User: How can a small helical protein grip a site made largely of strands and loops, where backbone groups and acidic side chains need polar partners but proline and aromatic rings offer nonpolar surface? The target is a bacterial integron cassette protein, and the binder has 92 residues.

Target sequence: MKSEKAGTTISEAKTEITNISSHGIWLFYDSKEYFLPFDQFPWFEKANIKEVLNVENPSQDHFYWPDLDVDLHLDSIKNPEKYPLISK

Starting binder: SLERELRETRTILRLARKMVRDLRAGGNLGRYDPPVIPHGIVYDRERLAFLERERDRVEDPADRALVDAIIAGKREIVALYAEAQALLAAQQ

In silico complex, binder last:
């Protein structure tokens, strides 16, 4: 068995949804975790598990959920007060 | 890898084309997140400048073709983002 730190699992899991709760979802990206509350990112609240888990990272700090057609930048996740009119 | 970067570039291009199409029709950003545009412009311009400088040093013709496709895609993305900014400014 290869070292988990040197293997593909760590490198390939840079962007993923790690938890879904009654209040929001948790995004793991670049070794940090971010919380996306449903109050601010309402598209995820009525989405099914497969739709929420299917996230892509097609550019630095840019996330796309193809099943939901939701397009988010990390800046909105870290600083939601800067962008209070995120589309519903 | 260059193949992955081309696929990622094409994903962004499709999203940017859809965003601008919607804005041209008089819509708003809808599901497009506002900071994607300014951050995307900075990121893709920096990446584009790098690829344009290194393009002539790529010896393998297949790799050069991938680099050229990525360059073309990123040029269009930057232009689409700039148009989106102009369309949004006109809506104020």
């Amino acid at each position: 068995m290869k070292s988990e730190k040197a293997g593909t699992t760590i490198s390939e899991a840079k962007t993923e949804i790690t938890n879904i709760s009654s209040h929001g979802i948790w995004l793991f990206y670049d070794s940090k975790e971010y919380f996306l509350p449903f109050d601010q990112f309402p598209w995820f609240e009525k989405a099914n598990i497969k739709e929420v888990l299917n996230v892509e990272n097609p550019s630095q700090d840019h996330f796309y959920w193809p099943d939901l057609d939701v397009d988010l930048h990390l800046d909105s996740i870290k600083n939601p007060e800067k962008y209070p009119l995120i589309s519903k | 890898s260059l193949e992955r970067e081309l696929r990622e570039t094409r994903t962004i291009l499709r999203l940017a084309r859809k965003m601008v199409r919607d804005l041209r029709a008089g819509g708003n950003l809808g599901r497009y997140d506002p900071p994607v545009i300014p951050h995307g412009i900075v990121y893709d311009r920096e990446r584009l400048a790098f690829l344009e400088r290194e393009r002539d040093r790529v010896e393998d013709p297949a790799d050069r073709a991938l680099v050229d496709a990525i360059i073309a895609g990123k040029r269009e993305i930057v232009a689409l983002y700039a148009e989106a900014q102009a369309l949004l400014a006109a809506q104020q």

Advisor: It has to combine hydrogen bonding with close packing, and comparing variants suggests where each matters. Every structure and binding outcome here is computed, not measured. Each variant is compared with the parent sequence, meaning the best design so far, and all mutations are in the binder.

User: Binder Glu8 rests against target Pro58, and binder Tyr43 against target Gln60. What do E8T and Y43Q together do to the strength of the complex?

Advisor: They are predicted to weaken it, and no reliable pose emerges. Branched threonine may suit the first helix poorly, or the second helix may miss its aromatic ring, but the effects cannot be separated.

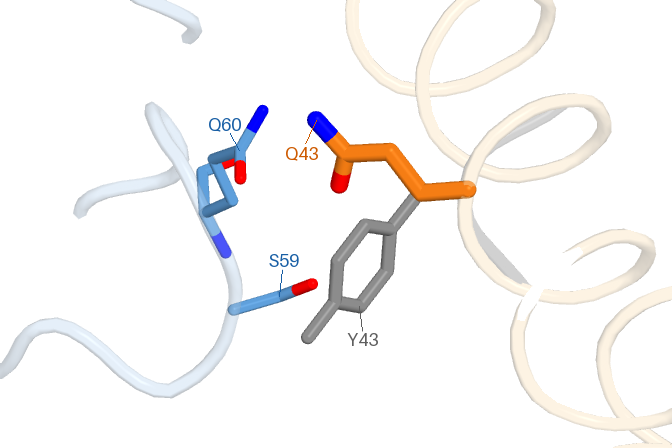
Y43Q beside target Ser59 and Gln60, with the old side chain gray, the new one orange and target residues blue. Each close-up shows one of several predicted models, with close polar atoms joined by dashes; only those that persist from model to model count as bonds in the text.

User: Binder Lys18 forms a salt bridge with target Asp69, while binder Pro35 touches target His73, Asp75 and Tyr83. Would a variant with K18H and P35K be preferred over the parent sequence?

Advisor: No, the parent sequence is predicted to bind better. The variant's placement is uncertain. Mostly neutral histidine may be a poor partner for aspartate, and lysine may be too long for proline's space.

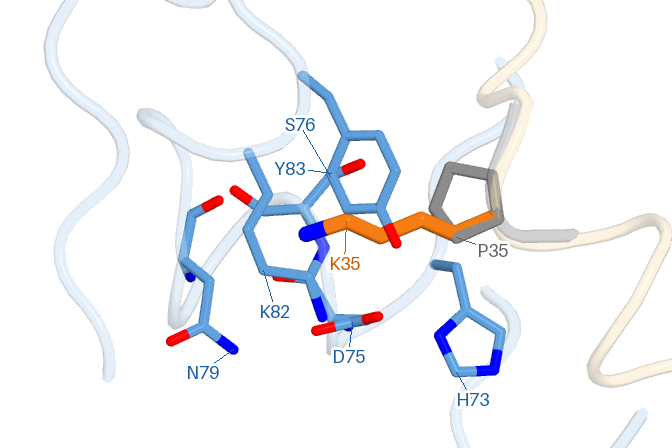
P35K near target His73, Asp75 and Tyr83.

User: Arg31, in the binder's loop, hydrogen-bonds to the backbone of target Leu68. If R31G were built, would it beat the parent sequence?

Advisor: Probably not; it is expected to fall short, with no dependable binding geometry. Glycine removes the side chain and adds flexibility, either of which could loosen the loop's hold.

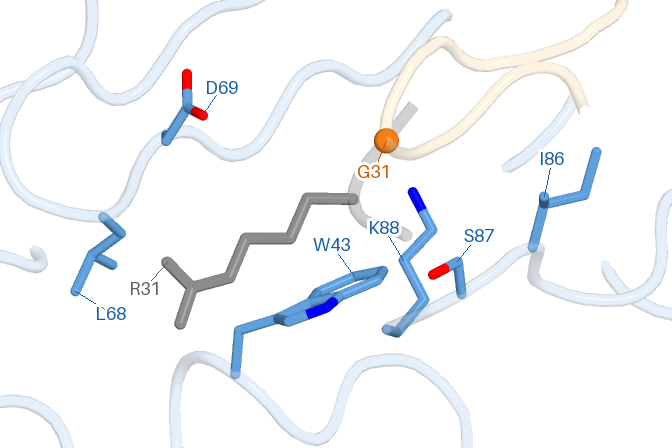
R31G near target Trp43, Leu68 and Asp69.

User: In the binder's first helix, Arg14 grazes target Tyr64 and Leu15 lies against it. Do R14P and L15P damage binding?

Advisor: They do; predicted binding suffers greatly, and the pose is unresolved. Proline lacks the amide hydrogen needed for helical hydrogen bonds, so two in succession probably disrupt the helix.

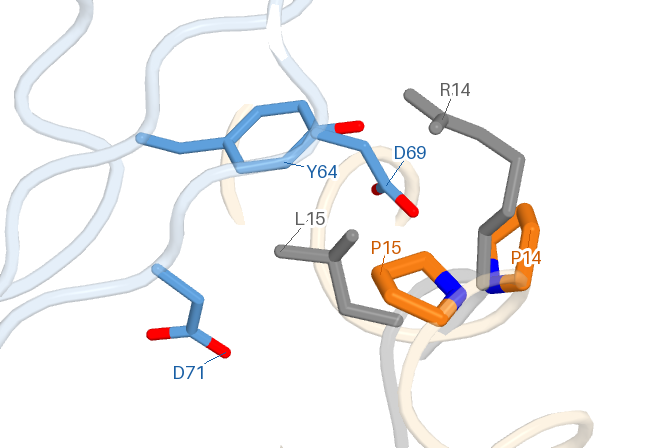
R14P and L15P near target Tyr64, Asp69 and Asp71.

User: Binder Thr11 contacts target Pro58. Predict how T11F affects complex formation when paired with R14E, at the position skimming target Tyr64.

Advisor: Complex formation is predicted to be strongly disfavored. There is no trustworthy pose to explain why. Phenylalanine might crowd the proline, or the charge reversal might repel target acids.

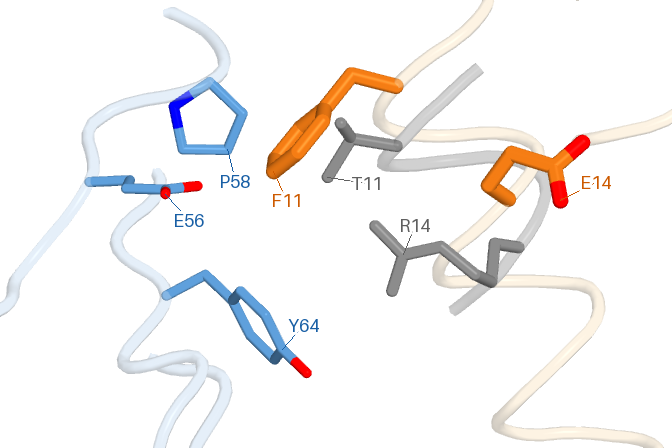
T11F and R14E near target Glu56, Pro58 and Tyr64.

User: How does E8N, replacing the glutamate that lies against target Pro58, alter the interaction?

Advisor: The modelled interaction is greatly enhanced, and this variant becomes the parent sequence. Binder Asn8 still meets target Pro58, while binder Lys18 loses its salt bridge to target Asp69. These contacts do not explain the gain, though a shorter, neutral side chain may sit more comfortably near target Glu56.

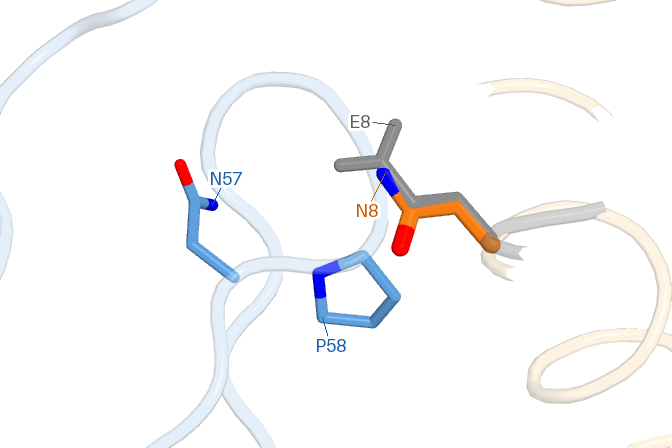
E8N beside target Asn57 and Pro58.

User: Asp63, in the binder's third helix, has no consistent target contact. What does D63N do to the strength of the complex?

Advisor: Nothing notable is predicted, so the mutation is not kept. Asparagine finds no lasting partner either, suggesting that this charge matters little.

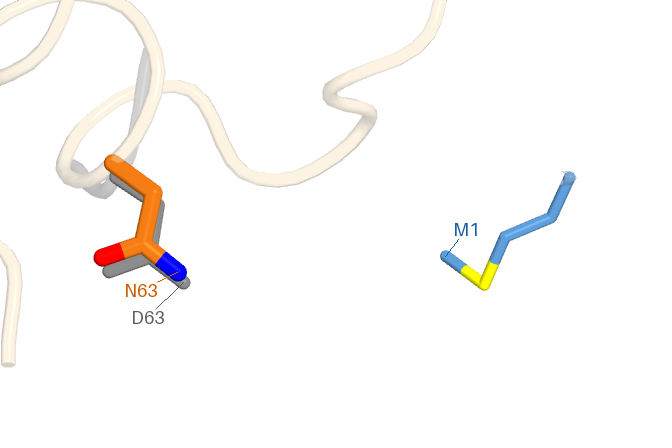
D63N with target Met1.

User: Binder Ser1 brushes target Glu12, and binder Arg4 forms a salt bridge with it. Would S1N with R4E be preferred?

Advisor: No; neither design is predicted to bind better, so the parent sequence stays. Binder Asn1 has no persistent contact, and binder Glu4 only skims target Ile10. A backbone hydrogen bond appears between binder Asp33 and target Asp71, so the salt bridge may be dispensable or its loss offset.

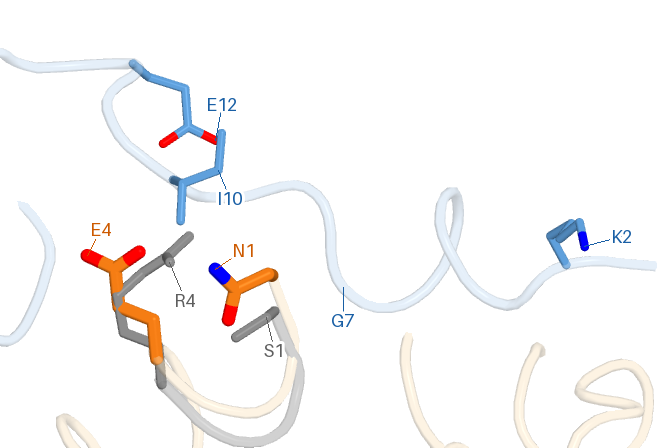
S1N and R4E near target Ile10 and Glu12.

User: Phe50, in the binder's second helix, leans on target Thr8. If built, would F50W beat the parent sequence?

Advisor: Probably not; they are predicted to be about even, and phenylalanine stays. The tryptophan meets target Lys5 instead, perhaps trading one peripheral contact for another.

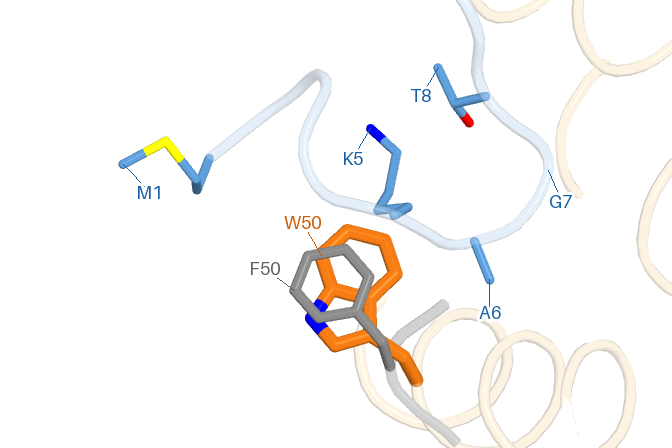
F50W near target Lys5 and Thr8.

User: Binder Asn8 sits against target Pro58. Assess whether N8V damages binding.

Advisor: It does; computed binding suffers badly, and the binder cannot be placed with confidence. Valine lacks the polar amide and branches close to the backbone, which may fit this helical position poorly.

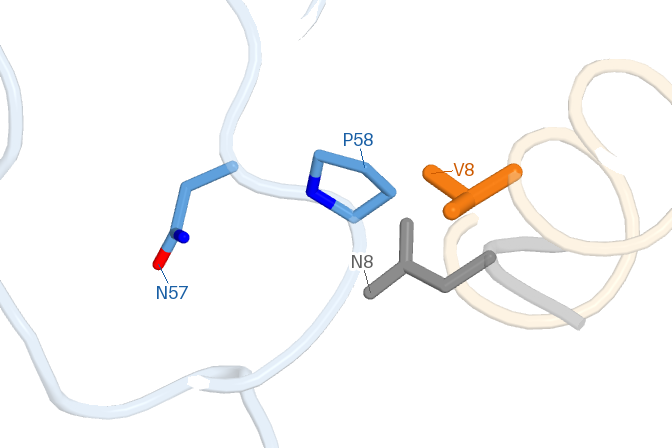
N8V beside target Asn57 and Pro58.

User: Predict the effect on complex formation of N8M, at that same contact with target Pro58.

Advisor: Complex formation is predicted to be heavily disfavored. Methionine still touches the proline, and binder Thr11, Tyr43 and Glu46 gain contacts with target Tyr64, Ser59 and Thr8, respectively. However, binder Ile12 leaves target Ser59, and binder His39 loses a hydrogen bond to target Asp75. Since asparagine outperforms glutamate, valine and methionine, the position seems to suit a compact, neutral amide.

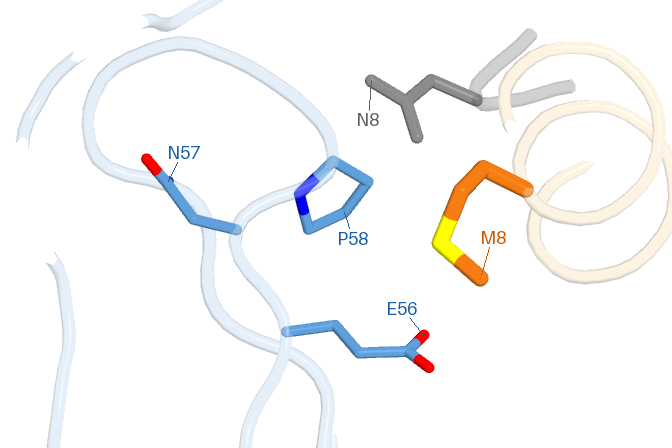
N8M beside target Glu56, Asn57 and Pro58.

User: Binder Ile12 contacts target Pro58, Ser59 and His62, while Val78 in the binder's third helix has no regular target partner. How do I12V and V78L alter the interaction?

Advisor: The predicted interaction is enhanced, and both join Asn8 in the parent sequence. Binder Val12 touches only target Pro58, Leu78 stays off the interface, and binder Tyr32 loses its packing against target Asp71. A smaller residue may let the first helix settle better, though this pair alone cannot assign the credit.

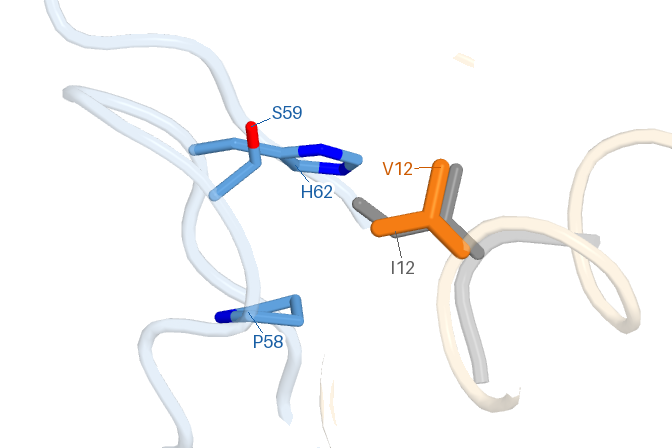
I12V near target Pro58, Ser59 and His62.

User: With binder Val12 on target Pro58 and binder Asp63 off the interface, what do V12I and D63T do to the strength of the complex?

Advisor: They weaken it in the prediction. Isoleucine regains target Ser59 and His62, while the threonine makes no stable contact. Because binder Leu78 remains and D63N is neutral, the extra bulk at position 12 is the likelier cause, although D63T is not excluded.

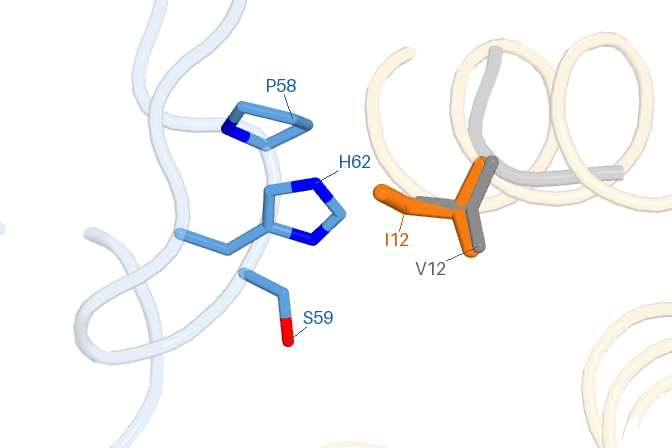
V12I near target Pro58, Ser59 and His62.

User: Pro35, early in the binder's second helix, lies against target His73, Asp75 and Tyr83. Would P35A be preferred over the parent sequence?

Advisor: Yes, it is predicted to bind far better and is carried forward. Alanine keeps the contacts with target His73 and Tyr83 but not Asp75. Binder Arg4, Asn28 and Arg31 gain packing against target Glu12, Ile86 and Asp69, respectively. A small side chain without proline's constraint may let the whole binder seat more closely.

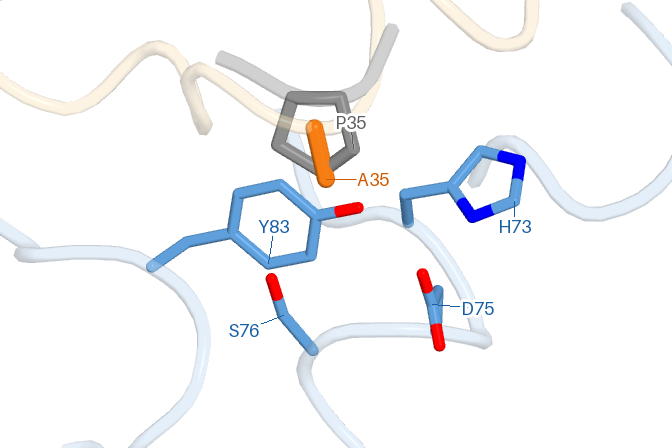
P35A near target His73, Asp75, Ser76 and Tyr83.

User: Binder Val12 touches only target Pro58. Assuming V12Y were built, would it beat the parent sequence?

Advisor: Probably not; it is expected to fall far short. Tyrosine reaches target Pro58, His62 and Asp71 and hydrogen-bonds to the histidine, but the binder shifts. Its Thr11 moves from target Pro58 to Tyr64, and its Arg4 loses target Glu12. Despite new contacts elsewhere, the large ring seems to force a poorer fit.

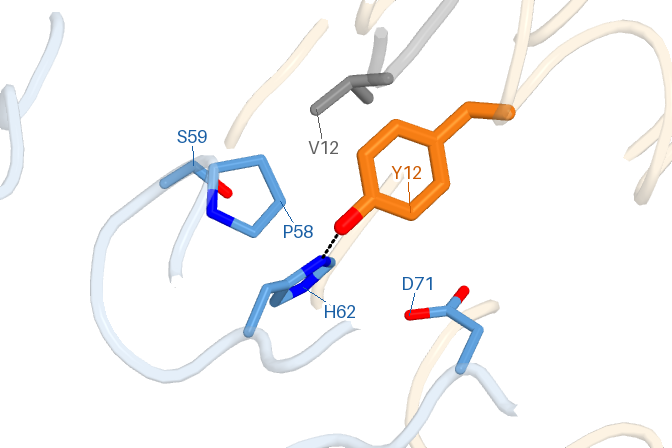
V12Y near target Pro58, His62 and Asp71.

User: Glu46 and Arg53, in the binder's second helix, have no sustained target contacts. Do E46R and R53A damage binding?

Advisor: They don't; predicted binding is stable, and the parent sequence is retained. Neither new residue engages the target, which probably explains the tolerance. Binder Ser1 and Pro34 gain contacts with target Glu4 and Pro84, respectively, while binder Arg31 loses packing against target Lys88.

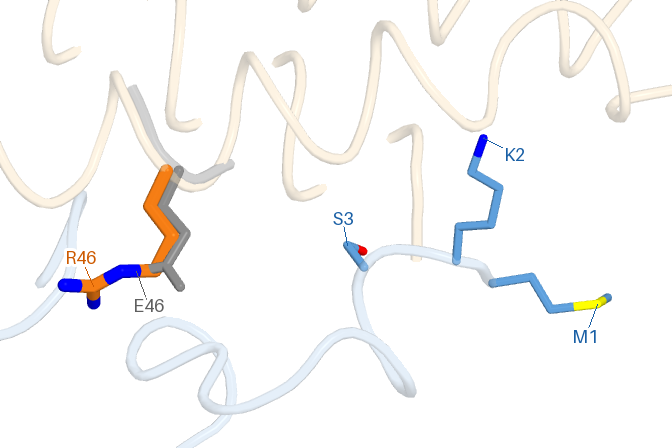
E46R with target Met1, Lys2 and Ser3.

User: Binder Arg31 now lies against target Trp43, Asp69, Val70 and Lys88, hydrogen-bonds to the backbone of target Leu68 and Lys88, and pairs backbone to backbone with target Asp71. Binder Pro34 lightly brushes target Tyr83, Pro84 and Leu85. Predict the outcome of R31V with P34W.

Advisor: Complex formation is predicted to be strongly disfavored. Valine merely grazes target Trp43, the new tryptophan finds no steady partner, and binder Arg4, Asn28 and Tyr32 lose packing. Losing arginine's network is a plausible cause, though P34W may contribute.

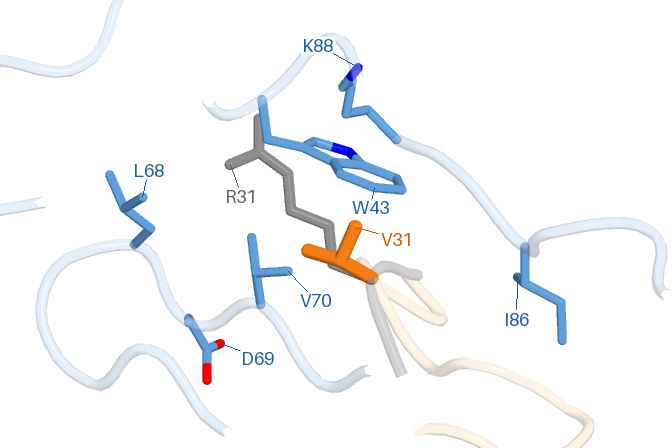
R31V near target Trp43, Leu68, Val70 and Lys88.

User: Next to that arginine, binder Tyr32 rests on target Asp71. How do R31Y and Y32R alter the interaction?

Advisor: The modelled interaction is sharply diminished. Binder Tyr31 retains only target Trp43, and binder Arg32 scarcely reaches target Asp71. Binder Arg4 and Val36 lose packing against target Glu12 and His73, although binder Phe50 gains target Ala6. A ring probably cannot replace arginine's hydrogen bonds, but either mutation could be responsible.

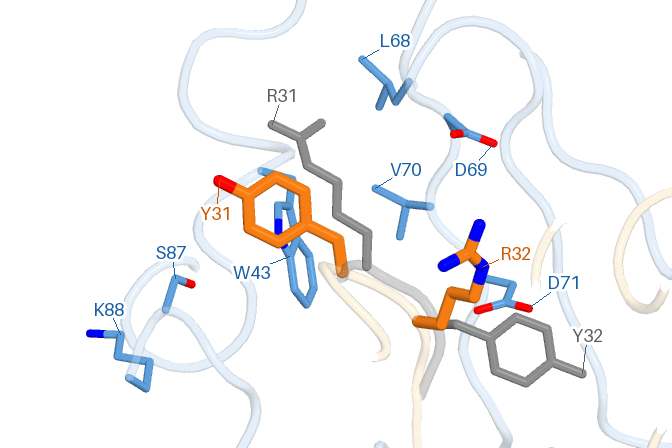
R31Y and Y32R near target Trp43, Leu68, Asp71 and Lys88.

User: Which design ranks best overall?

Advisor: The one carrying E8N, I12V, P35A and V78L. It is predicted to bind far better than the start, with a confidently modelled interface.

Final binder: SLERELRNTRTVLRLARKMVRDLRAGGNLGRYDPAVIPHGIVYDRERLAFLERERDRVEDPADRALVDAIIAGKREILALYAEAQALLAAQQ

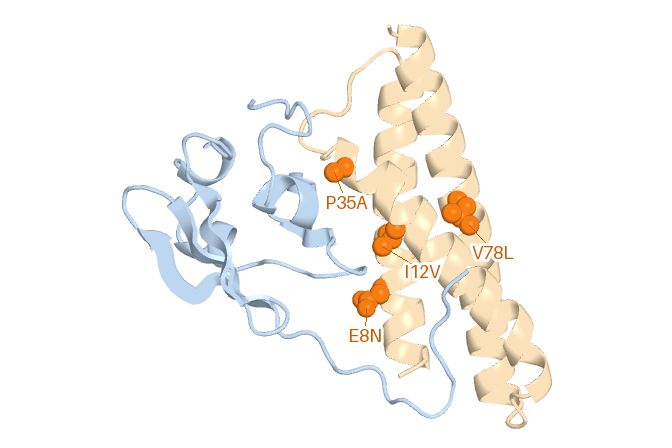
The whole final complex, with the target pale blue, the binder pale orange and side chains that differ from the start as orange spheres.

User: What does this target want from a binder?

Advisor: The predictions favor a loop that hydrogen-bonds along the target strand around Asp71, flanked by closely fitting helices. In that loop, binder Arg31 supplies reach and donors for the backbone of target Leu68 and Lys88. Binder Tyr32 covers target Asp71, and binder Asp33 bonds to target Asp71, His73 and Ser76.

On the first helix, they favor compact residues around target Pro58: neutral, polar Asn8 and probably small, nonpolar Val12. On the second, they favor small Ala35 against target His73 and Tyr83. The final model also pairs binder Leu15, Lys18, Val36 and His39 with target Tyr64, Asp69, His62 and Asp75, respectively, though no variant isolates their roles.

The predictions argue against removing Arg31, placing valine, methionine or glutamate at binder position 8, adding bulk at 12, or putting prolines within the first helix. Several peripheral changes are tolerated, and a good fit appears to matter more than extra contacts.